Researcher: The target is a DUF2019 domain-containing protein from Negativicutes: MRALEQILEEFVEACLKQEDSLKRGDSKTGNKQYRIINDIRRDLKANPKYGIEKLIPFLEHSSANVRLNTAFCLIPLLPEQARNVLAIVAAGRGAVAFNAKMTLSEWEKGNLKFD

The starting antibody Fv, with heavy (HC) and light (LC) chains each numbered sequentially, is: VH: EVQLVESGGGLVQPGGSLRLSCAASGFTFSLFAMNWVRQAPGKGLEWVGEILKLFFGYTTHYAESVKGRFTISRDDSKNSLYLQMNSLKTEDTAVYYCARLGDYPGDDDNENYQKSPWGQGTTVTVSS VL: DIVMTQTPLSLSVTPGQPASISCKSSQSLLSIGGSDDLNWVLQKPGQSPQRLIYEASNRDSGVPDRFSGSGSGTDFTLKISRVEAEDVGVYYCMQSKKSYTFGQGTKLEIK

Backbone model:
Amino acid sequence: MRALEQILEEFVEACLKQEDSLKRGDSKTGNKQYRIINDIRRDLKANPKYGIEKLIPFLEHSSANVRLNTAFCLIPLLPEQARNVLAIVAAGRGAVAFNAKMTLSEWEKGNLKFD
Amino acid sequence: EVQLVESGGGLVQPGGSLRLSCAASGFTFSLFAMNWVRQAPGKGLEWVGEILKLFFGYTTHYAESVKGRFTISRDDSKNSLYLQMNSLKTEDTAVYYCARLGDYPGDDDNENYQKSPWGQGTTVTVSS
Amino acid sequence: DIVMTQTPLSLSVTPGQPASISCKSSQSLLSIGGSDDLNWVLQKPGQSPQRLIYEASNRDSGVPDRFSGSGSGTDFTLKISRVEAEDVGVYYCMQSKKSYTFGQGTKLEIK
């Protein structure tokens, strides 16, 4: 079991690498980071020592993609805060804003899954 | 430079199966949901289904007319979209297009992301 | 399911005259971001479809400014200020709010 601090560092690193891969059009790298981020979400959700709430400080991270992924993870716990963060990110520009817009759209449709 | 190219169409009997492929180039395929749209002879456009990107778990949605018979899949490592058609009926006779129907927001400098490309189509004929 | 209804289904226009096509949706197409998820698509004879308008009123790159889209919520209009011979084809509205649904199409012909 990795230390919490290491898990949180890995989450941020994966989000930053994912953002860079979107700028470069590197789908292989981007897909790898998505899987890492999703694995961390599941690990935190399932962990008996700590839960998904450990991501809450990242809702105010300087990176829009960190805020996006954090808000996504926190939808089940903090839906109103997550919606507000996603809306602000979606108002921006580029691939991260597009992903936030699509996340809000899929949420409205009832299509998001948090298993 | 943005291209979508369908293949795999042909003649098949009712109850048969067929698999269509769509090869994408000129854009980062993995960033986009992809769609199949069909057009029966002399008829309008009919949306067949979509597959979302990996971020959304490759979730699929289908038109009611094909649900349970058609399956959409994608392979981002091959920039390819697929349509598996089973239990084909004569009313499935159409030209099948793959398309990127969604918008890409903002003023991104990569103009390939601002387009809504359609392929040239591949013809499926279901006839005894 | 969102149903899209176009009127008219067929339109014959003298070159240089305006044309107007109506599209009505069974549900509001206004998205959370404040834009309408309504698109206009043209299929010219023998060609693949091509998008003309997105978000109700934004022209796609390369689309002439004689094409304009308007409307909000459930009622939308495509206008061609001066029809040219190259504008012949079938025009579809398409909602993109909940998956996708096309209208029946409007065939534009030159007189």
């Amino acid at each position: 079991m990795r230390a919490l601090e290491q898990i949180l560092e890995e989450f941020v690193e994966a989000c930053l690498k994912q953002e860079d891969s979107l700028k470069r059009g590197d789908s292989k790298t981007g897909n790898k980071q998505y899987r890492i981020i999703n694995d961390i979400r599941r690990d935190l959700k399932a962990n008996p020592k700590y839960g998904i709430e450990k991501l809450i400080p990242f809702l105010e991270h300087s990176s829009a993609n960190v805020r996006l992924n954090t808000a996504f993870c926190l939808i089940p716990l903090l839906p109103e805060q997550a919606r507000n963060v996603l809306a602000i990110v979606a108002a921006g520009r580029g691939a991260v804003a597009f992903n936030a817009k699509m996340t809000l759209s899929e949420w409205e449709k009832g299509n998001l899954k948090f298993d | 430079e943005v291209q979508l190219v369908e293949s795999g169409g042909g003649l098949v009997q009712p109850g048969g199966s067929l698999r269509l492929s769509c090869a994408a180039s000129g854009f980062t395929f993995s960033l986009f949901a992809m769609n199949w749209v069909r057009q029966a002879p002399g008829k309008g456009l009919e949306w067949v289904g979509e597959i979302l990107k990996l971020f959304f778990g490759y979730t699929t949605h289908y038109a009611e007319s094909v649900k349970g018979r058609f399956t959409i899949s994608r392979d981002d490592s091959k920039n390819s979209l697929y349509l598996q058609m089973n239990s084909l009926k004569t009313e499935d006779t159409a030209v099948y297009y793959c398309a990127r129907l969604g918008d890409y927001p903002g003023d991104d400098d990569n103009e390939n992301y601002q387009k809504s490309p359609w392929g040239q189509g591949t013809t499926v004929t279901v006839s005894s | 399911d969102i149903v899209m209804t176009q009127t008219p289904l067929s339109l014959s226009v003298t070159p240089g005259q305006p044309a107007s096509i109506s599209c009505k949706s069974s549900q509001s197409l206004l998205s959370i971001g404040g834009s309408d998820d309504l698109n206009w698509v043209l299929q010219k004879p023998g060609q693949s479809p091509q998008r003309l308008i997105y978000e109700a009123s934004n022209r796609d790159s390369g689309v002439p400014d004689r094409f304009s889209g308007s409307g909000s919520g459930t009622d939308f209009t495509l206008k061609i200020s001066r029809v040219e011979a190259e504008d012949v084809g079938v025009y579809y509205c398409m909602q993109s709010k909940k998956s996708y649904t096309f209208g029946q199409g409007t065939k534009l012909e030159i007189k």

Modeller: All structures and effects on binding here come from computed models of the complex, not from measurements.

Researcher: What happens with methionine in place of HC Phe56, serine in place of HC Tyr104 and asparagine in place of LC Ser35?

Modeller: This mutant is predicted to be deleterious. In the starting template, HC Phe56 in CDR-H2 rests against target Met102, Thr103, Glu106 and Leu112. HC Tyr104 in CDR-H3 covers target Ala95 and Phe98, while LC Ser35 has no steady partner. The mutant cannot be placed reliably, perhaps because two contacting rings are gone.

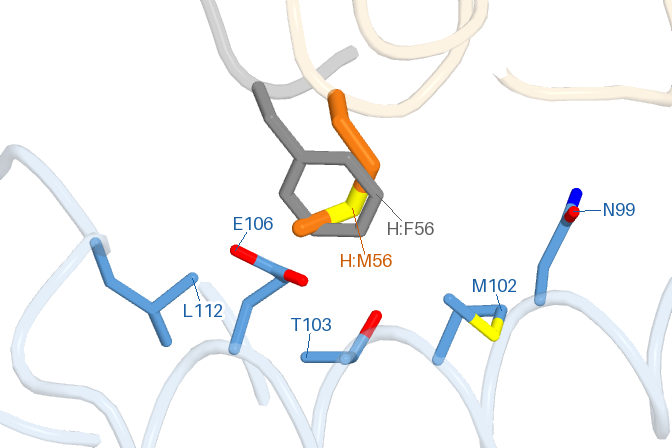
Methionine (orange) in place of HC Phe56 (gray), with target Met102, Thr103, Glu106 and Leu112 (blue). Each close-up shows one of several predicted models, with close polar atoms joined by dashes; only those that persist from model to model count as bonds in the text.

Researcher: And valine in place of HC Leu54, with tryptophan in place of LC Lys98?

Modeller: The pair is predicted to be deleterious. HC Leu54 in CDR-H2 lies against target Asn31 and Tyr34, and LC Lys98 in CDR-L3 grazes target Lys109. Valine shortens one side chain and tryptophan enlarges the other, but without a dependable model the cause stays open.

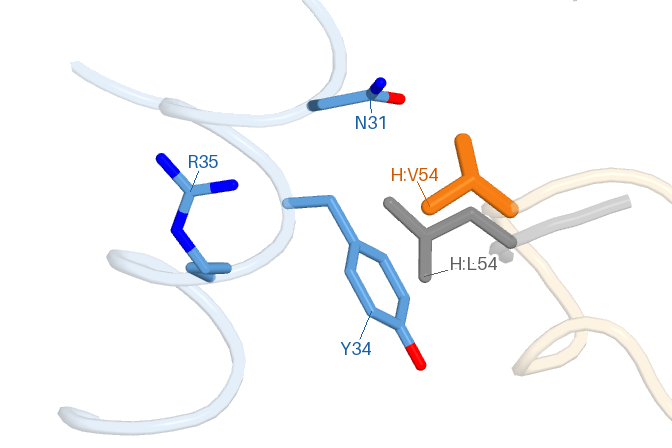
Valine in place of HC Leu54, with target Asn31, Tyr34 and Arg35.

Researcher: What about serine in place of both HC Leu54 and LC Ile32, plus phenylalanine in place of HC Tyr104?

Modeller: The prediction is deleterious, with no trustworthy binding arrangement. The serines remove hydrocarbon that meets target Asn31 and Tyr34 from CDR-H2 and Glu108 from CDR-L1, so lost packing is a plausible cause.

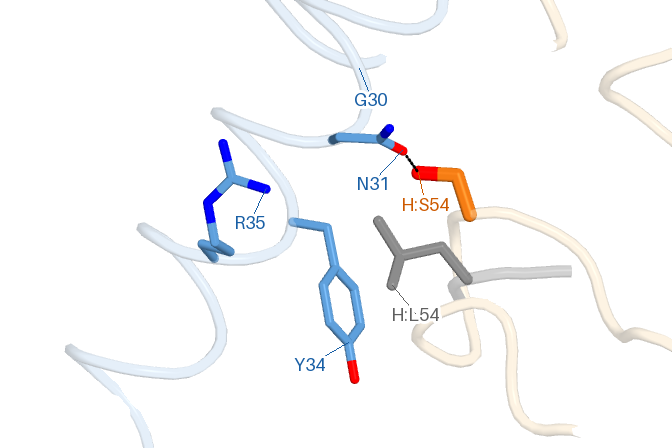
Serine in place of HC Leu54, with target Gly30, Asn31 and Tyr34.

Researcher: Suppose phenylalanine in place of HC Tyr104 comes with isoleucine in place of HC Leu31?

Modeller: That is predicted to be deleterious. HC Leu31 in CDR-H1 touches target Leu22, and HC Tyr104 hydrogen-bonds to the backbone of target Ala95. The mutations alter branching and remove a hydroxyl, but the modelled complex is too uncertain to show which matters.

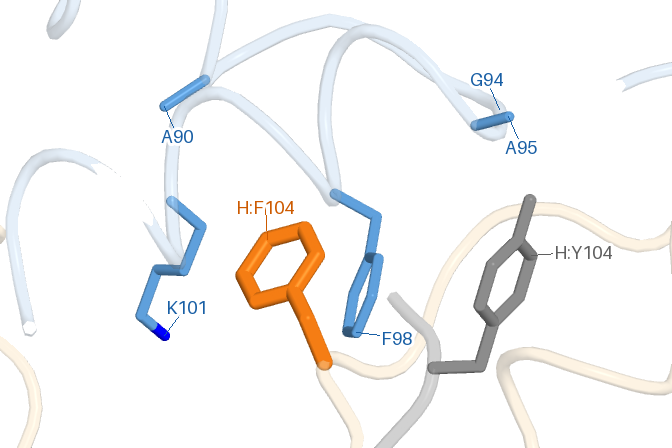
Phenylalanine in place of HC Tyr104, with target Gly94, Ala95 and Phe98.

Researcher: And phenylalanine in place of HC Tyr104 with leucine in place of HC Gly102?

Modeller: This pair is predicted to be beneficial and becomes the template. HC Leu102 reaches target Phe98, where glycine has no steady contact. HC Phe104 gives up the hydrogen bond but lies over target Gly94, Ala95 and Phe98. This patch seems to suit nonpolar cover from CDR-H3, though neither mutation can be credited alone.

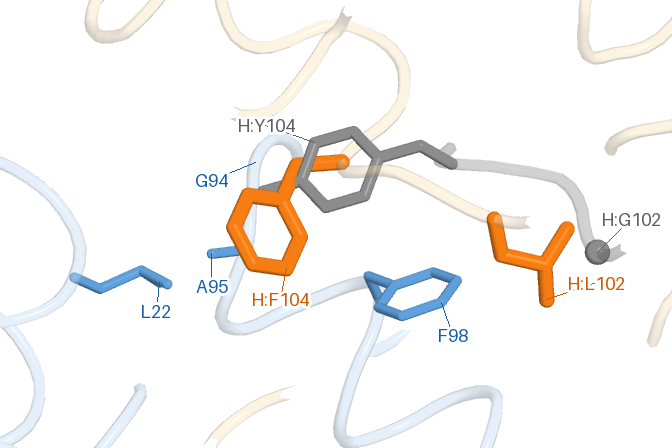
Phenylalanine in place of HC Tyr104 and leucine in place of HC Gly102, with target Gly94, Ala95 and Phe98.

Researcher: What of leucine in place of HC Tyr113 and aspartate in place of LC Ser99?

Modeller: Together they are predicted to be deleterious. LC Asp99 in CDR-L3 gains a salt bridge to target Lys109, but CDR-H3 loses the tyrosine's hydrogen bonds to the backbone of target Leu22 and Gly25. The binder shifts, and HC Phe55 and Phe56 lose some packing. The new charge pair apparently cannot compensate.

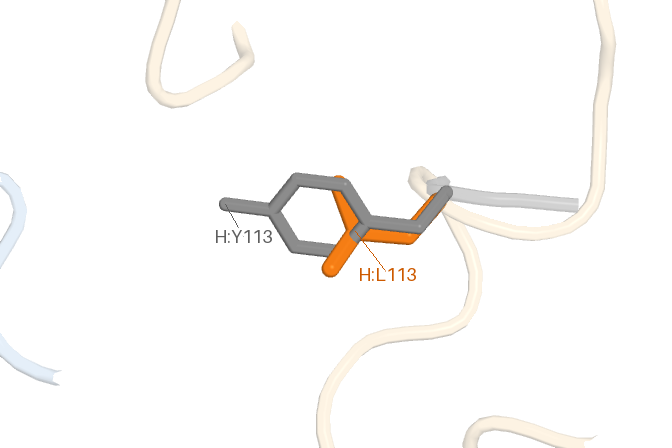
Leucine in place of HC Tyr113, with the old binder laid onto the new pose.

Researcher: How does asparagine in place of HC Phe27 fare?

Modeller: It is predicted to be strongly beneficial and is carried forward. The CDR-H1 phenylalanine has no steady target contact, whereas the asparagine makes a backbone hydrogen bond with target Ser27. HC Leu31 moves from target Leu22 to Gly25 and Ser27, while HC Phe55 leaves target Phe72 and HC Phe56 leaves target Glu106. The loop may settle better, but these exchanges hardly explain so large a gain.

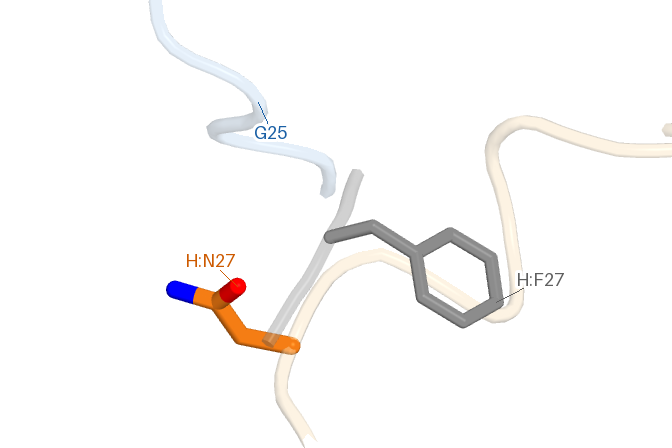
Asparagine in place of HC Phe27, with target Gly25.

Researcher: Next, asparagine in place of HC Lys53, phenylalanine in place of HC Gly106 and leucine in place of LC Gly33?

Modeller: Predicted to be beneficial, this mutant becomes the template. Where glycine only skims the surface, LC Leu33 in CDR-L1 nestles against target Ala87, Ala90, Lys101 and Leu104, which offer hydrocarbon to pack against. HC Asn53 keeps the lysine's hydrogen bond to target Asn99, and HC Phe106 in CDR-H3 gains a backbone hydrogen bond with target Arg93. The binder shifts, bringing HC Leu31 back to target Leu22 and breaking CDR-H1's hydrogen bonds to target Ser27. Each mutation's share is unresolved.

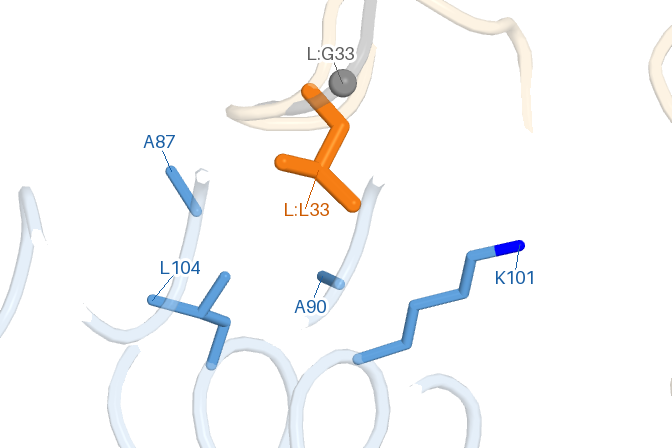
Leucine in place of LC Gly33, with target Ala87, Ala90, Lys101 and Leu104 and the old binder laid onto the new pose.

Researcher: What about methionine in place of HC Leu31, asparagine in place of HC Phe55 and glutamate in place of LC Ile32?

Modeller: They are predicted to be strongly deleterious. HC Met31 still meets target Leu22, but HC position 55 trades the ring's packing against target Gln18, Leu68, Asn69 and Asn99 for contacts with Tyr34, Asn38 and Phe72. LC Glu32 forms a salt bridge with target Arg83, the isoleucine's packing partner, yet approaches the like-charged Glu108. The binder moves, pulling HC Phe104 off target Gly94 and Ala95. Lost packing and repulsion may both contribute.

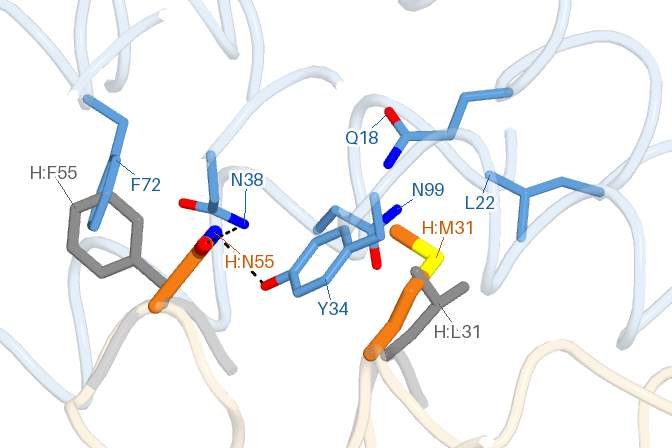
Asparagine in place of HC Phe55 and methionine in place of HC Leu31, with target Gln18, Leu22, Tyr34 and Asn38 and the old binder laid onto the new pose.

Researcher: And glycine in place of HC Ser30, leucine in place of HC Phe106 and threonine in place of LC Ser99?

Modeller: The effect is predicted to be neutral, so the template stays. Both serines make only glancing contacts. HC Leu106 loses the backbone hydrogen bond with target Arg93, suggesting that this bond matters little.

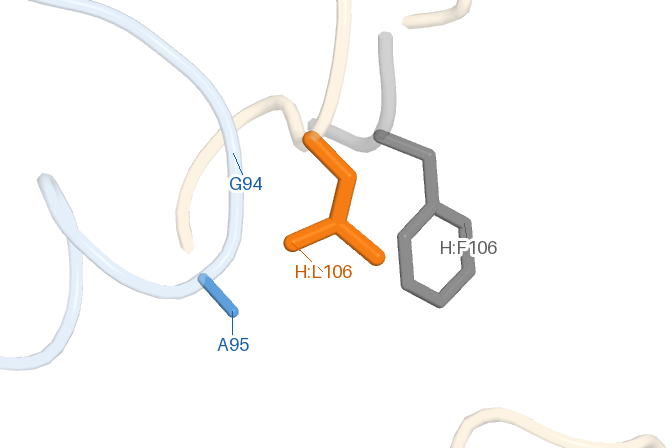
Leucine in place of HC Phe106, with target Gly94 and Ala95.

Researcher: What does asparagine in place of HC Leu54 do?

Modeller: It is predicted to be beneficial and joins the template. Leucine leans on target Gly30 and Asn31, whereas asparagine hydrogen-bonds to Asn31. HC Tyr58 now also bonds to and packs against that residue, and HC His61 gains packing with target Asn111. An amide probably complements this polar spot better.

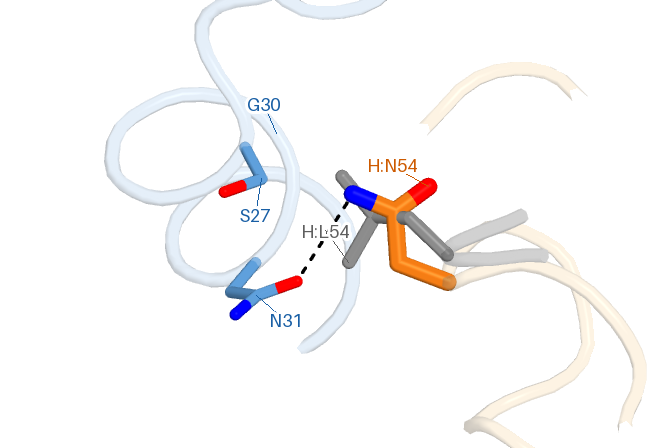
Asparagine in place of HC Leu54, with target Ser27, Gly30 and Asn31.

Researcher: How about phenylalanine in place of HC Leu52 and threonine in place of HC Asp107?

Modeller: This mutant is predicted to be deleterious. Either side chain at HC position 52, in CDR-H2, meets target Met102 and Glu106. CDR-H3 loses only the aspartate's faint contact with target Arg93. HC His61 loses its packing with target Asn111, but HC Glu50 escapes the like charge of target Glu106, so the contacts give no clear explanation.

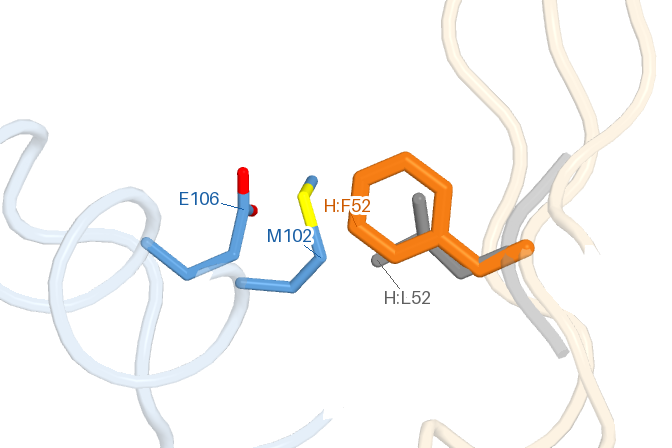
Phenylalanine in place of HC Leu52, with target Met102 and Glu106.

Researcher: And leucine in place of HC Asn54, asparagine in place of HC Phe106 and methionine in place of LC Leu33?

Modeller: The combination is predicted to be deleterious. HC Leu54 replaces the hydrogen bond to target Asn31 with packing, undoing a favorable mutation. HC Asn106 finds no steady partner, and LC Met33 merely brushes target Leu104, abandoning Ala87, Ala90 and Lys101, which may add to the cost.

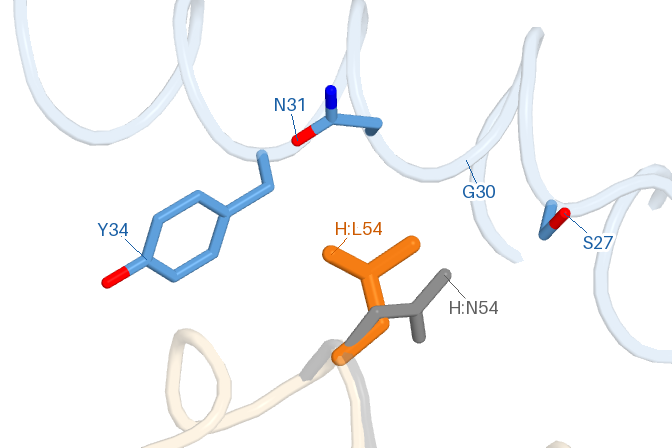
Leucine in place of HC Asn54, with target Gly30, Asn31 and Tyr34.

Researcher: What about leucine in place of HC Phe55, arginine in place of HC Phe56 and serine in place of HC Tyr58?

Modeller: That is predicted to be strongly deleterious, and no reliable complex emerges. In the template, HC Phe55 sits against target Gln18, Leu68, Asn69 and Asn99, HC Phe56 against target Asn99, Met102 and Thr103, and HC Tyr58 against target Asn31. Removing these rings together probably dismantles much of the CDR-H2 interface.

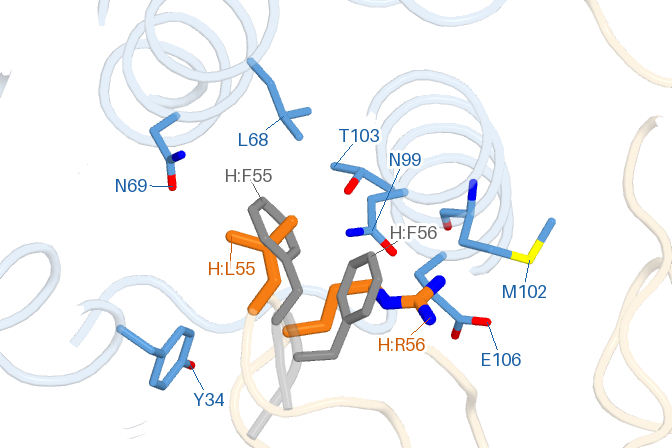
Leucine in place of HC Phe55 and arginine in place of HC Phe56, with target Leu68, Asn69, Asn99 and Met102.

Researcher: Which design ranks highest overall?

Modeller: The template carrying HC Asn27, Asn53, Asn54, Leu102, Phe104 and Phe106 with LC Leu33. It is predicted to be far better than the start, with a confidently modelled interface: VH: EVQLVESGGGLVQPGGSLRLSCAASGNTFSLFAMNWVRQAPGKGLEWVGEILNNFFGYTTHYAESVKGRFTISRDDSKNSLYLQMNSLKTEDTAVYYCARLLDFPFDDDNENYQKSPWGQGTTVTVSS VL: DIVMTQTPLSLSVTPGQPASISCKSSQSLLSILGSDDLNWVLQKPGQSPQRLIYEASNRDSGVPDRFSGSGSGTDFTLKISRVEAEDVGVYYCMQSKKSYTFGQGTKLEIK

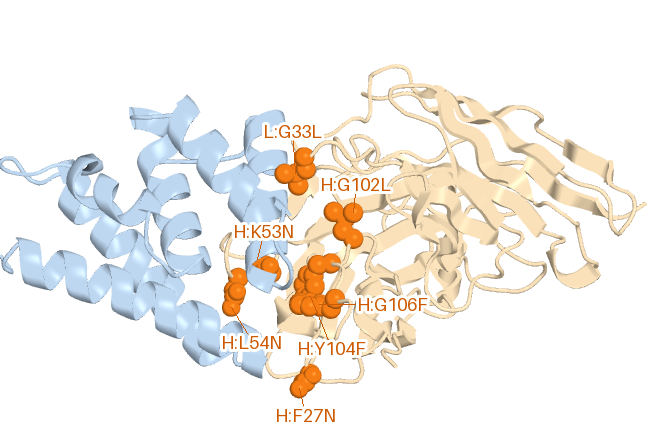
The final complex, with the target pale blue, the binder pale orange and side chains that differ from the start as orange spheres.

Researcher: What does this target want from a binder?

Modeller: The predictions favor aromatic rings at HC 55 and 56 around target Leu68, Asn99 and Met102, with HC Leu102 and Phe104 covering target Phe98 and LC Leu33 against target Ala87 and Ala90. Those preferences come from combined mutations. Single mutations support asparagine at HC 27 and at HC 54, where it joins HC Tyr58 in hydrogen-bonding to target Asn31. The best model also pairs HC Asn53 with target Asn99, LC Glu55 with target Lys101 and LC Lys97 with target Glu108.

The predictions disfavor combinations that strip the CDR-H2 rings, remove HC Tyr113, enlarge HC Leu52 or put an acid at LC 32 near target Glu108, even when a new salt bridge forms.